# Rebuilding a nanobody's contacts on Ac120, round by round

The target is Ac120, from an unclassified Alphabaculovirus; the chain shown may be only one domain of it: MNRSVERKEAVYLAQTFEAIGYISRAIECYTMAINFSSDANHNDIEMYKQKILDLRAKKMGESKKQQRNLNSFVLIR
The starting nanobody, numbered sequentially along the chain: QVQLVESGGALVQPGGSLRLSCAASGFTFGPAVFRWYRQAPGKEREWVAGMRVLDDDTSYEDSVKGRFTISRDDARNTVYLQMNSLKPEDTAVYYCNVLTAGQYWGQGTQVTVSS

Modelled complex:
């Protein structure tokens, strides 16, 4: 099964969600990138794992600072 | 919730053309990739084409490059797959899919290419 395209799409989404501050969604997308990866991608997998750890640490810091409703995201109609 | 409904599948002769539609209902929330997959009898589902929502960047599986075109109509909230120069090996159920922080699938539409 060729999953190289799916892995690259997941990374694209992870980076995009990270850039707009949607940390939980970015973590989900890096997790998908790992799931679409093979042994041939071992350096990339290590990078994705490190990104997830960094994002989890960032999320813990933001949760302590922001205990308000996170409903400010604008829905596109 | 996001729902995807494919249509346009038909029986066509080799060399023919067909346009598939994928109508999305609900709202698109931020970054996403629209994709078409296909599954031929007895085979695994395979990726065919993709389009990034934010910049409209497109990509295609090698065997369909130059023959298939993914596009969208924002006013109709619909994604299309234009299939030209159809071959018997294109026979499959075609699925619309959206990847975001998760995946959403349509139910599929049958394309049969046969003499």
């Amino acid at each position: 099964m060729n999953r190289s395209v799916e892995r690259k799409e997941a990374v694209y989404l992870a980076q995009t969600f990270e850039a707009i501050g949607y940390i939980s969604r970015a973590i989900e997308c890096y997790t998908m990138a790992i799931n679409f990866s093979s042994d041939a991608n071992h350096n990339d997998i290590e990078m994705y794992k490190q990104k997830i750890l960094d994002l989890r640490a960032k999320k813990m810091g933001e949760s302590k600072k922001q205990q308000r409703n996170l409903n400010s995201f604008v829905l596109i109609r | 919730q996001v729902q995807l409904v494919e249509s346009g599948g038909a029986l066509v002769q080799p060399g023919g053309s067909l346009r598939l539609s994928c109508a999305a209902s609900g709202f698109t929330f931020g970054p996403a990739v629209f994709r078409w997959y296909r599954q031929a009898p007895g085979k695994e589902r395979e990726w065919v084409a993709g389009m990034r929502v934010l910049d409209d960047d497109t990509s295609y599986e090698d065997s369909v490059k130059g023959r298939f075109t993914i596009s969208r109509d924002d006013a109709r909230n619909t994604v299309y797959l234009q299939m030209n120069s159809l071959k018997p090996e294109d026979t499959a159920v075609y699925y619309c899919n959206v990847l975001t922080a998760g995946q959403y699938w349509g139910q599929g539409t049958q394309v049969t290419v046969s003499s």
Structures and binding outcomes alike are a prediction model's plausible guesses; none of them was measured.

## CDR1 and CDR2 near the target's E9 and Y12

Round 1 combined three replacements, A32L + R35H + R52V. In the parent, the binder's A32 (CDR1) made only slight contact with the target's L13. R35, also in CDR1, lay against the target's E9 and formed a salt bridge with it, while R52 in CDR2 rested on the target's Y12. The combination was computed to be unfavorable, so the parent stayed as it was. The model found no placement it could trust for any of the three new side chains. Two arginines had been lost close to an acidic residue and an aromatic ring, which may have mattered, but the three changes came together and none can be singled out.

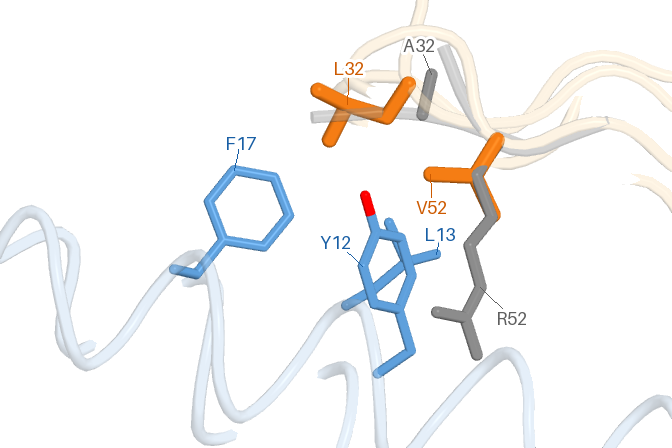
Close-up of A32L and R52V, with the variant laid onto the parent's pose and the target's Y12, L13 and F17 drawn; old side chains are gray, new ones orange and target residues blue. The close-ups each come from a single predicted structure, whose polar contacts are dashed; only those that persist from model to model count as bonds in the text.

## The CDR3 tip at the target's R25 and E28

Round 2 made one replacement, A101S. The binder's A101 sits in CDR3, where its small methyl group touched the target's R25. The modelled interaction came out essentially level with the parent, which was kept. S101 still touched R25 and also reached the target's E28, with a hydrogen bond to it. Serine is barely larger than alanine but polar, which fits the new bond; a single bond at this spot probably adds little by itself.

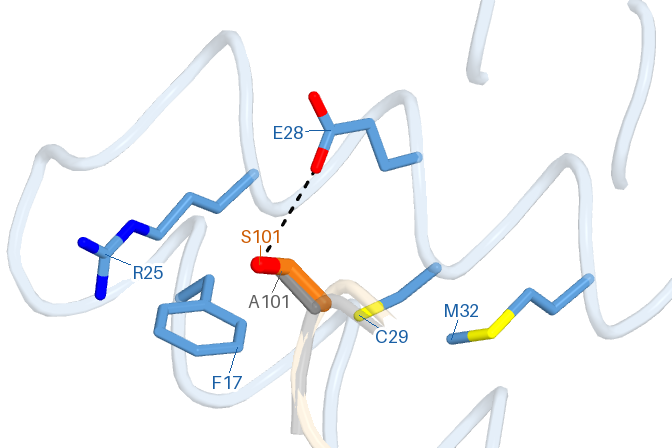
Close-up of A101S, with the target's F17, R25, E28, C29 and M32 drawn.

## The outer part of CDR1

Round 3 was G30N. The binder's G30, in CDR1 just before P31, had no lasting contact with the target. The replacement was computed to be neutral, and the parent did not change. N30 found no lasting contact either, so a polar side chain here seems simply to have had nothing to work on.

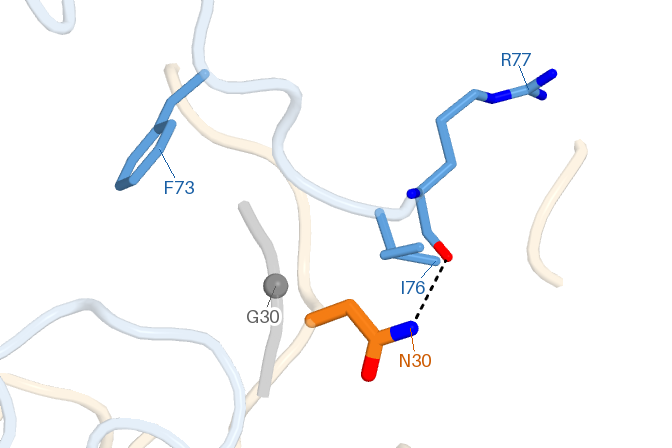
Close-up of G30N, with the target's F73, I76 and R77 drawn.

Round 4 was T28V, at a CDR1 position that also lacked a steady target contact in the parent. Again the predicted binding hardly moved, and the parent was retained. The picture behind that result did change, because the whole pose shifted. V28 now lay against the target's L75, the binder's F27 touched the target's V74, and the binder's L54 touched the target's F73. The side chain of the binder's N77 formed a hydrogen bond to the backbone of the target's R77. Valine's greasy surface suits a leucine neighbor, but the new contacts brought no computed net gain.

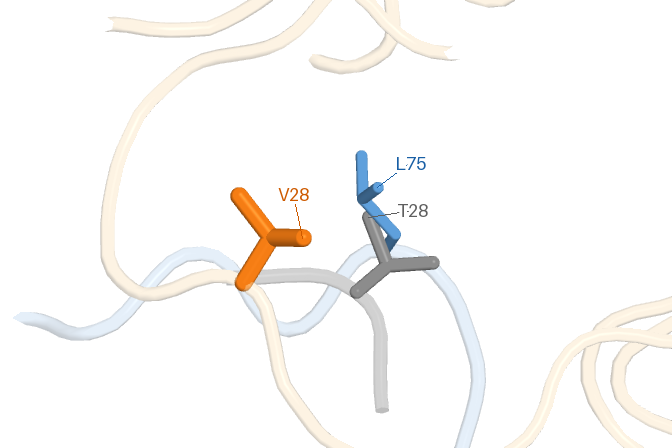
Close-up of T28V, with the target's L75 drawn.

## CDR1, CDR2 and CDR3 changed together

Round 5 joined F29Y + D57A + A101S. In the parent, the binder's F29 (CDR1) and D57 (CDR2) had no lasting target contact, and A101 touched the target's R25. This time the modelled interaction got stronger, and the triple variant became the new parent, carrying Y29, A57 and S101. Neither Y29 nor A57 gained a steady contact. S101 touched the target's F17, R25 and E28 and was hydrogen-bonded to E28. A101S alone had been neutral, so the gain probably needed F29Y, D57A or the combination; the contacts do not say which.

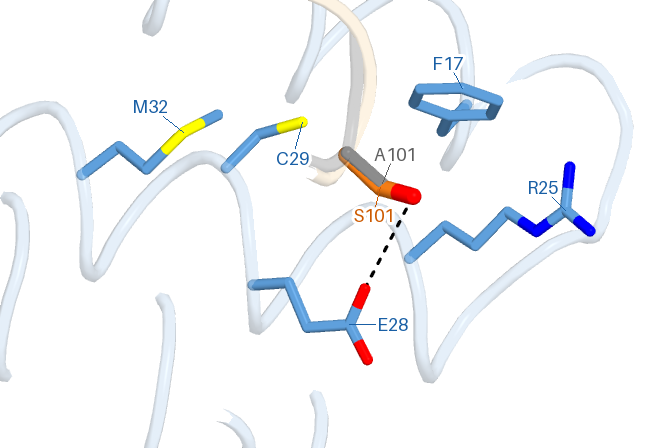
Close-up of A101S, with the target's F17, R25, E28, C29 and M32 drawn.

Round 6 was D56G, next door in CDR2. The binder's D56 had no lasting contact with the target. The replacement was computed to be favorable, and G56 was carried into the parent. It made no steady contact of its own, so contacts do not explain the improvement. One tentative reading is charge: the nearby target face includes the acids E6 and E9, and removing a negative charge from the binder could ease repulsion at a distance.

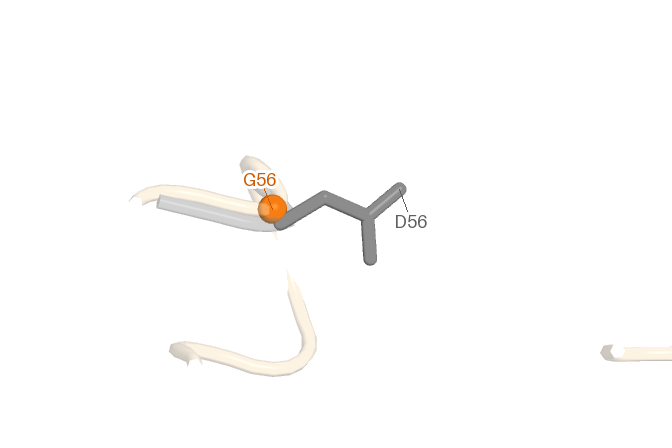
Close-up of D56G, with no target residue close enough to be drawn.

## CDR2 at the target's Y12

Round 7 was R52I. The binder's R52 lay against the target's Y12, as it had in the starting design. The modelled interaction got much weaker, and the parent stood. I52 had no placement the model trusted. Isoleucine is greasy but uncharged, so the loss may reflect the missing positive charge beside an aromatic ring and close to the acidic E9.

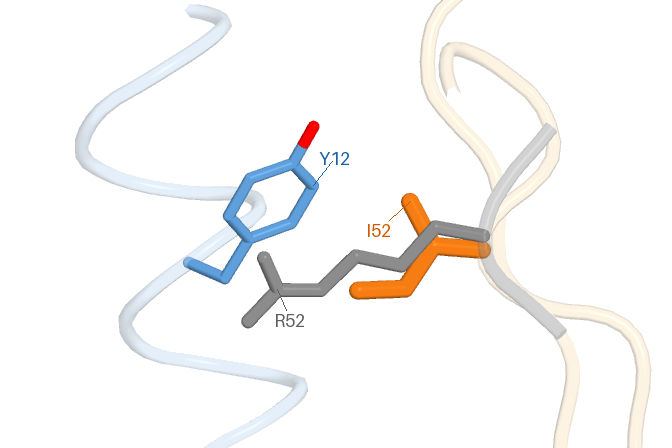
Close-up of R52I, with the target's Y12 drawn.

Round 8 was R52L, at the same contact with the target's Y12. It too was computed to be strongly unfavorable, and the parent was unchanged. L52 could not be placed with confidence. Leucine differs from isoleucine in shape but shares its lack of charge, so the same inference holds.

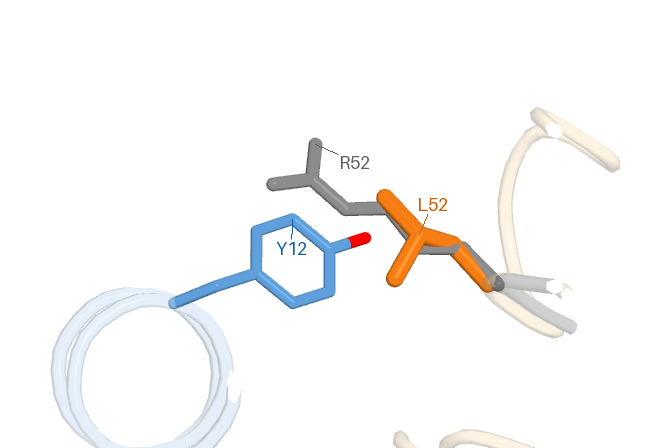
Close-up of R52L, with the target's Y12 drawn.

## The inner side of CDR1

Round 9 was F34M. The binder's F34 lies in CDR1 but had no steady contact with the target, and a large greasy residue here is probably tucked into the nanobody's own core. The prediction barely changed, and F34 stayed. M34 likewise made no lasting target contact. Since methionine is also sizeable and nonpolar, it plausibly filled a similar role.

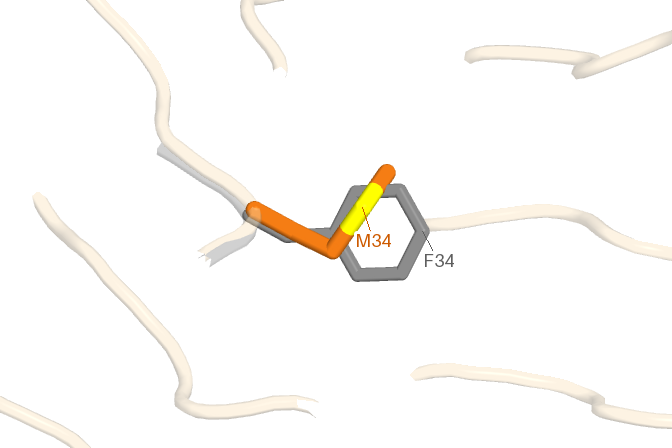
Close-up of F34M, with no target residue close enough to be drawn.

## CDR3 and the floor of CDR2

Round 10 was S101R. In the parent, the binder's S101 touched the target's F17, R25 and E28 and held its hydrogen bond to E28. With arginine there, the modelled interaction became far weaker, and S101 was kept. No trustworthy position emerged for R101. Although E28 might seem to invite a positive charge, the target's own R25 sits beside it, so repulsion and sheer bulk are likely reasons.

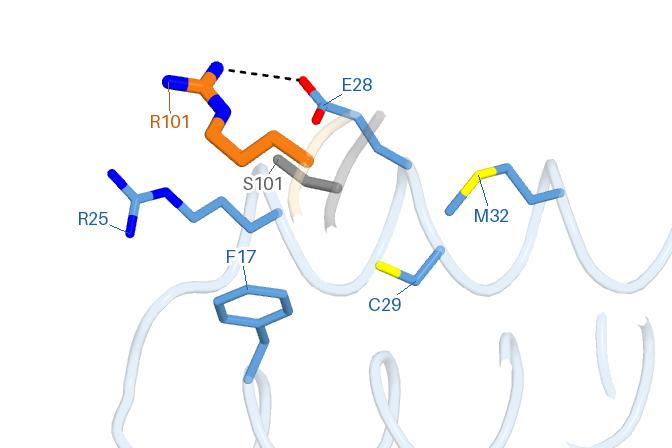
Close-up of S101R, with the target's F17, R25, E28, C29 and M32 drawn.

Round 11 was G50F. The binder's G50, at the start of CDR2, made only slight contact with the target's E9. The larger residue was computed to be unfavorable, and the parent was left alone. F50 did gain surface, touching the target's V5 and E9. Meanwhile the salt bridge to E9 passed from the binder's R35 to its R52. Phenylalanine is far bigger than glycine, so the added contact may have come at the price of disturbing its neighbors.

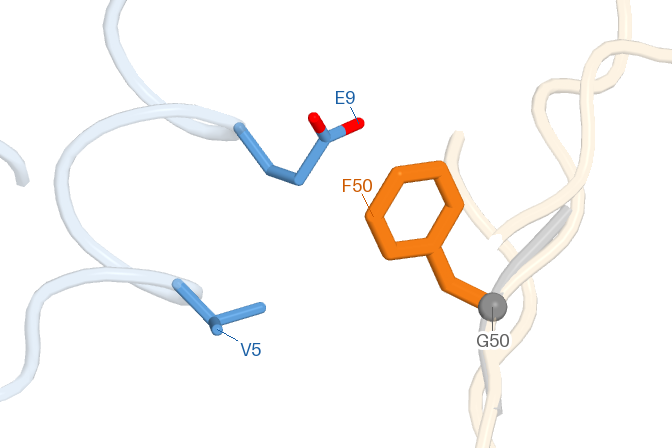
Close-up of G50F, with the old binder laid onto the new pose and the target's V5 and E9 drawn.

Round 12 was R52N, once more replacing the arginine that lay against the target's Y12. The computed result was heavily unfavorable, and R52 remained. N52 had no reliable placement. Asparagine is polar, but it is shorter than arginine and uncharged, so polarity alone does not appear to be enough here.

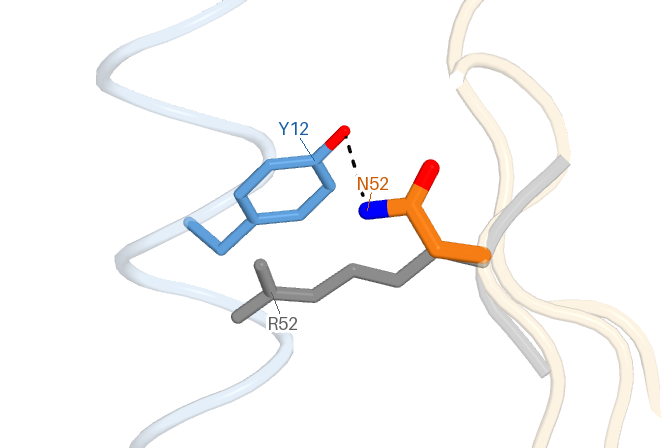
Close-up of R52N, with the target's Y12 drawn.

Round 13 was S101A, at the CDR3 position touching the target's F17, R25 and E28, with the hydrogen bond to E28. The modelled interaction was about as strong as before, and the parent kept its serine. A101 still touched R25 and E28, but the contact with F17 and the hydrogen bond were gone. Small size may therefore matter more at this position than the ability to form that bond.

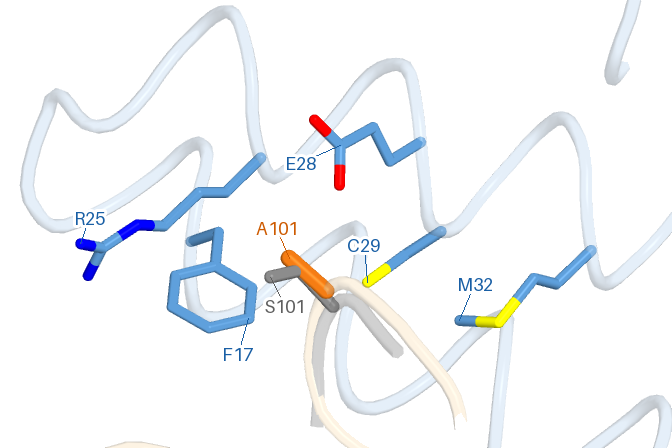
Close-up of S101A, with the target's F17, R25, E28, C29 and M32 drawn.

Round 14 was R52K, with the parent's arginine again resting on the target's Y12. No real difference was computed, and the parent stayed the same. K52 held the contact with Y12. Lysine is long and positively charged, as arginine is, which probably explains why it could stand in.

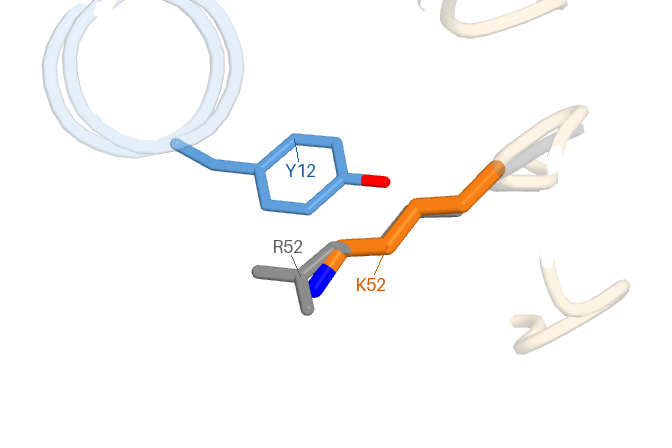
Close-up of R52K, with the target's Y12 drawn.

Round 15 combined V33E + R52H + S101H. The binder's V33 (CDR1) lay against the target's E9, Y12 and L13; R52 touched Y12; S101 touched F17, R25 and E28 and was hydrogen-bonded to E28. Together the replacements were computed to be severely unfavorable, and none was kept. All three new side chains lacked a dependable placement. E33 would bring a negative charge to the target's E9, a plausible source of repulsion, but the changes cannot be separated.

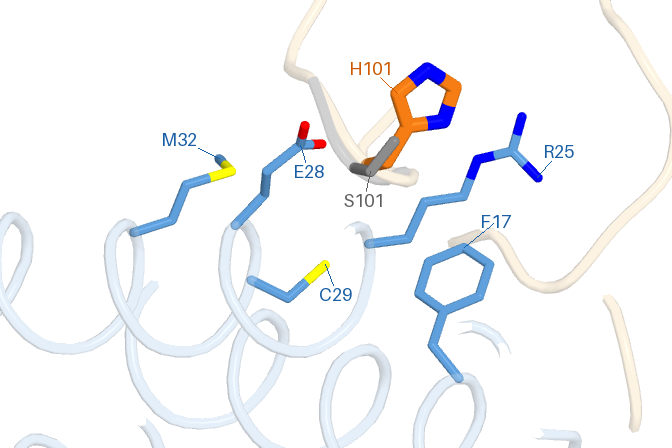
Close-up of S101H, with the target's F17, R25, E28, C29 and M32 drawn.

Round 16 was G102R, beside S101 in CDR3. The binder's G102 made only slight contact with the target's M32. This replacement was computed to be favorable, and the parent now carried R102. The new side chain's contact with M32 was still slight, so the contacts leave the gain unexplained. Long-range attraction to the target's acids is possible, but only a guess.

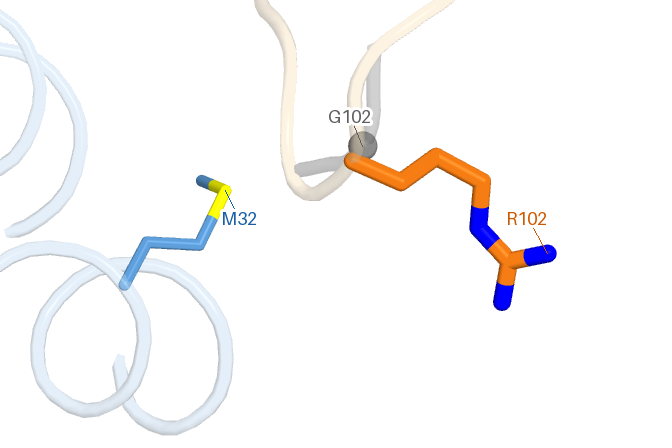
Close-up of G102R, with the target's M32 drawn.

## CDR1 at the target's T16, F17 and I20

Round 17 combined P31R + R52V + S101A. The binder's P31 (CDR1) lay against the target's T16, F17 and I20, and R52 against Y12. S101 touched R25 and E28, with its hydrogen bond to E28. The modelled interaction weakened greatly, and the parent was kept. None of the new side chains settled into a credible position. S101A had been neutral alone in an earlier parent, so suspicion falls on the other two: R52V removes a positive charge, and P31R puts one on a largely greasy patch. Their shares cannot be divided.

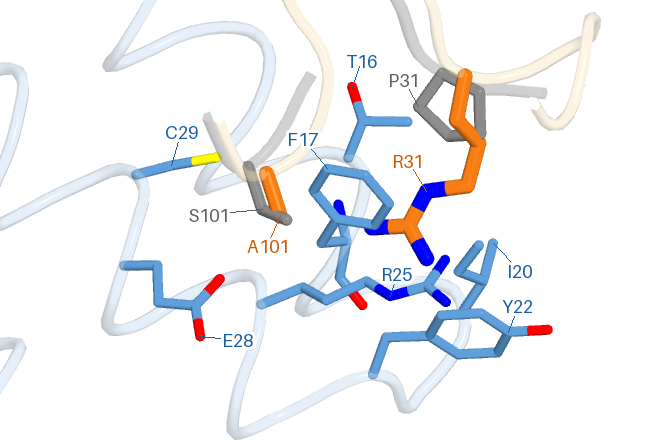
Close-up of P31R and S101A, with the variant laid onto the parent's pose and the target's T16, F17, I20, Y22, R25, E28 and C29 drawn.

Round 18 was P31L, where the binder's proline met the target's T16, F17 and I20. It was computed to be unfavorable, and P31 was retained. L31 kept only the contact with F17, while the binder's W47 picked up the target's N2. Leucine is greasy too, so greasiness alone seems insufficient; proline's compact, rigid shape may suit this patch better.

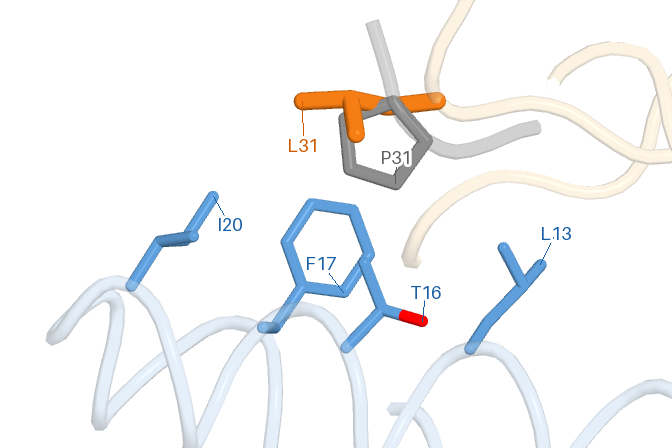
Close-up of P31L, with the target's L13, T16, F17 and I20 drawn.

## CDR1 at the target's E9

Round 19 was R35S. The binder's R35 lay against the target's E9 and formed a salt bridge with it. The prediction stayed roughly level, and the parent kept its arginine. S35 had no lasting target contact, but the binder's R52 took up a salt bridge with E9, and its L99 reached the target's A10. Those new contacts may have compensated for the lost one.

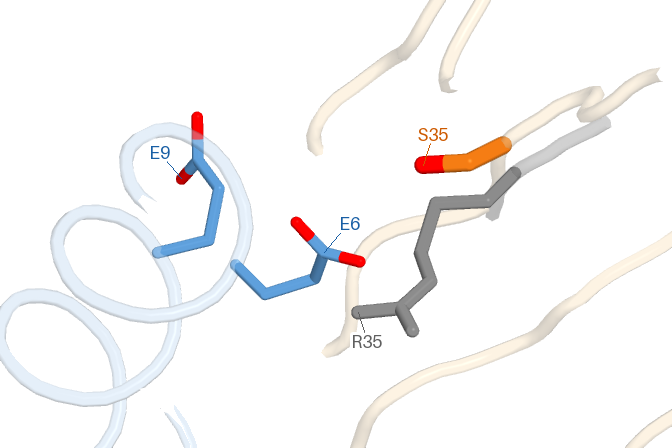
Close-up of R35S, with the target's E6 and E9 drawn.

## The whole interface

The best design overall was the parent from round 16, which differs from the start by F29Y, D56G, D57A, A101S and G102R. Its binding was predicted to be far stronger than the starting design's, and its modelled interface carries moderate confidence: QVQLVESGGALVQPGGSLRLSCAASGFTYGPAVFRWYRQAPGKEREWVAGMRVLDGATSYEDSVKGRFTISRDDARNTVYLQMNSLKPEDTAVYYCNVLTSRQYWGQGTQVTVSS

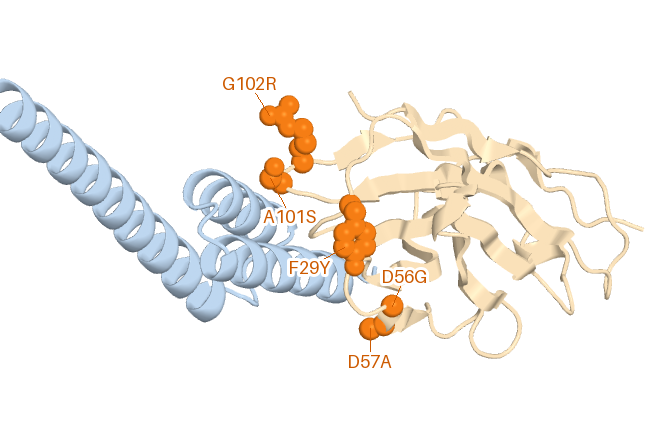
The whole final complex, with the target pale blue, the binder pale orange and the side chains that differ from the start shown as orange spheres.

## What this target wants from a binder

The predictions favor a long, positively charged side chain at binder position 52, against the target's Y12. Arginine and lysine scored alike, while isoleucine, leucine and asparagine each failed badly alone. Valine and histidine appeared only in losing combinations, which agree with this but do not prove it.

At position 31, the predictions favor proline against the target's T16, F17 and I20. Leucine was worse, and arginine was tried only in company. Position 101 favors something small beside the target's R25 and E28: serine and alanine were nearly interchangeable, arginine was strongly disfavored, and histidine was never tested alone. Position 50 favors glycine over bulky phenylalanine, even though the latter gained contacts.

The target's E9 appears to welcome a positive partner, but R35 need not supply it, since serine was tolerated there with R52 taking over the salt bridge. V33 covers E9, Y12 and L13, and an acid there is best avoided on charge grounds, though that was tested only in a combination. The binder's Y37 at the target's E6, W47 at V5, and L99 at E9, L13 and M32 also belong to the modelled interface; none was replaced, so their needs remain open.

Finally, some predicted gains came from positions with little or no direct contact. Losing the acid at 56 and adding arginine at 102 each helped alone, while F29Y and D57A helped only as part of a set. A binder with less negative charge around CDR2 is a reasonable starting point, held more loosely than the lessons for positions 52, 31 and 101.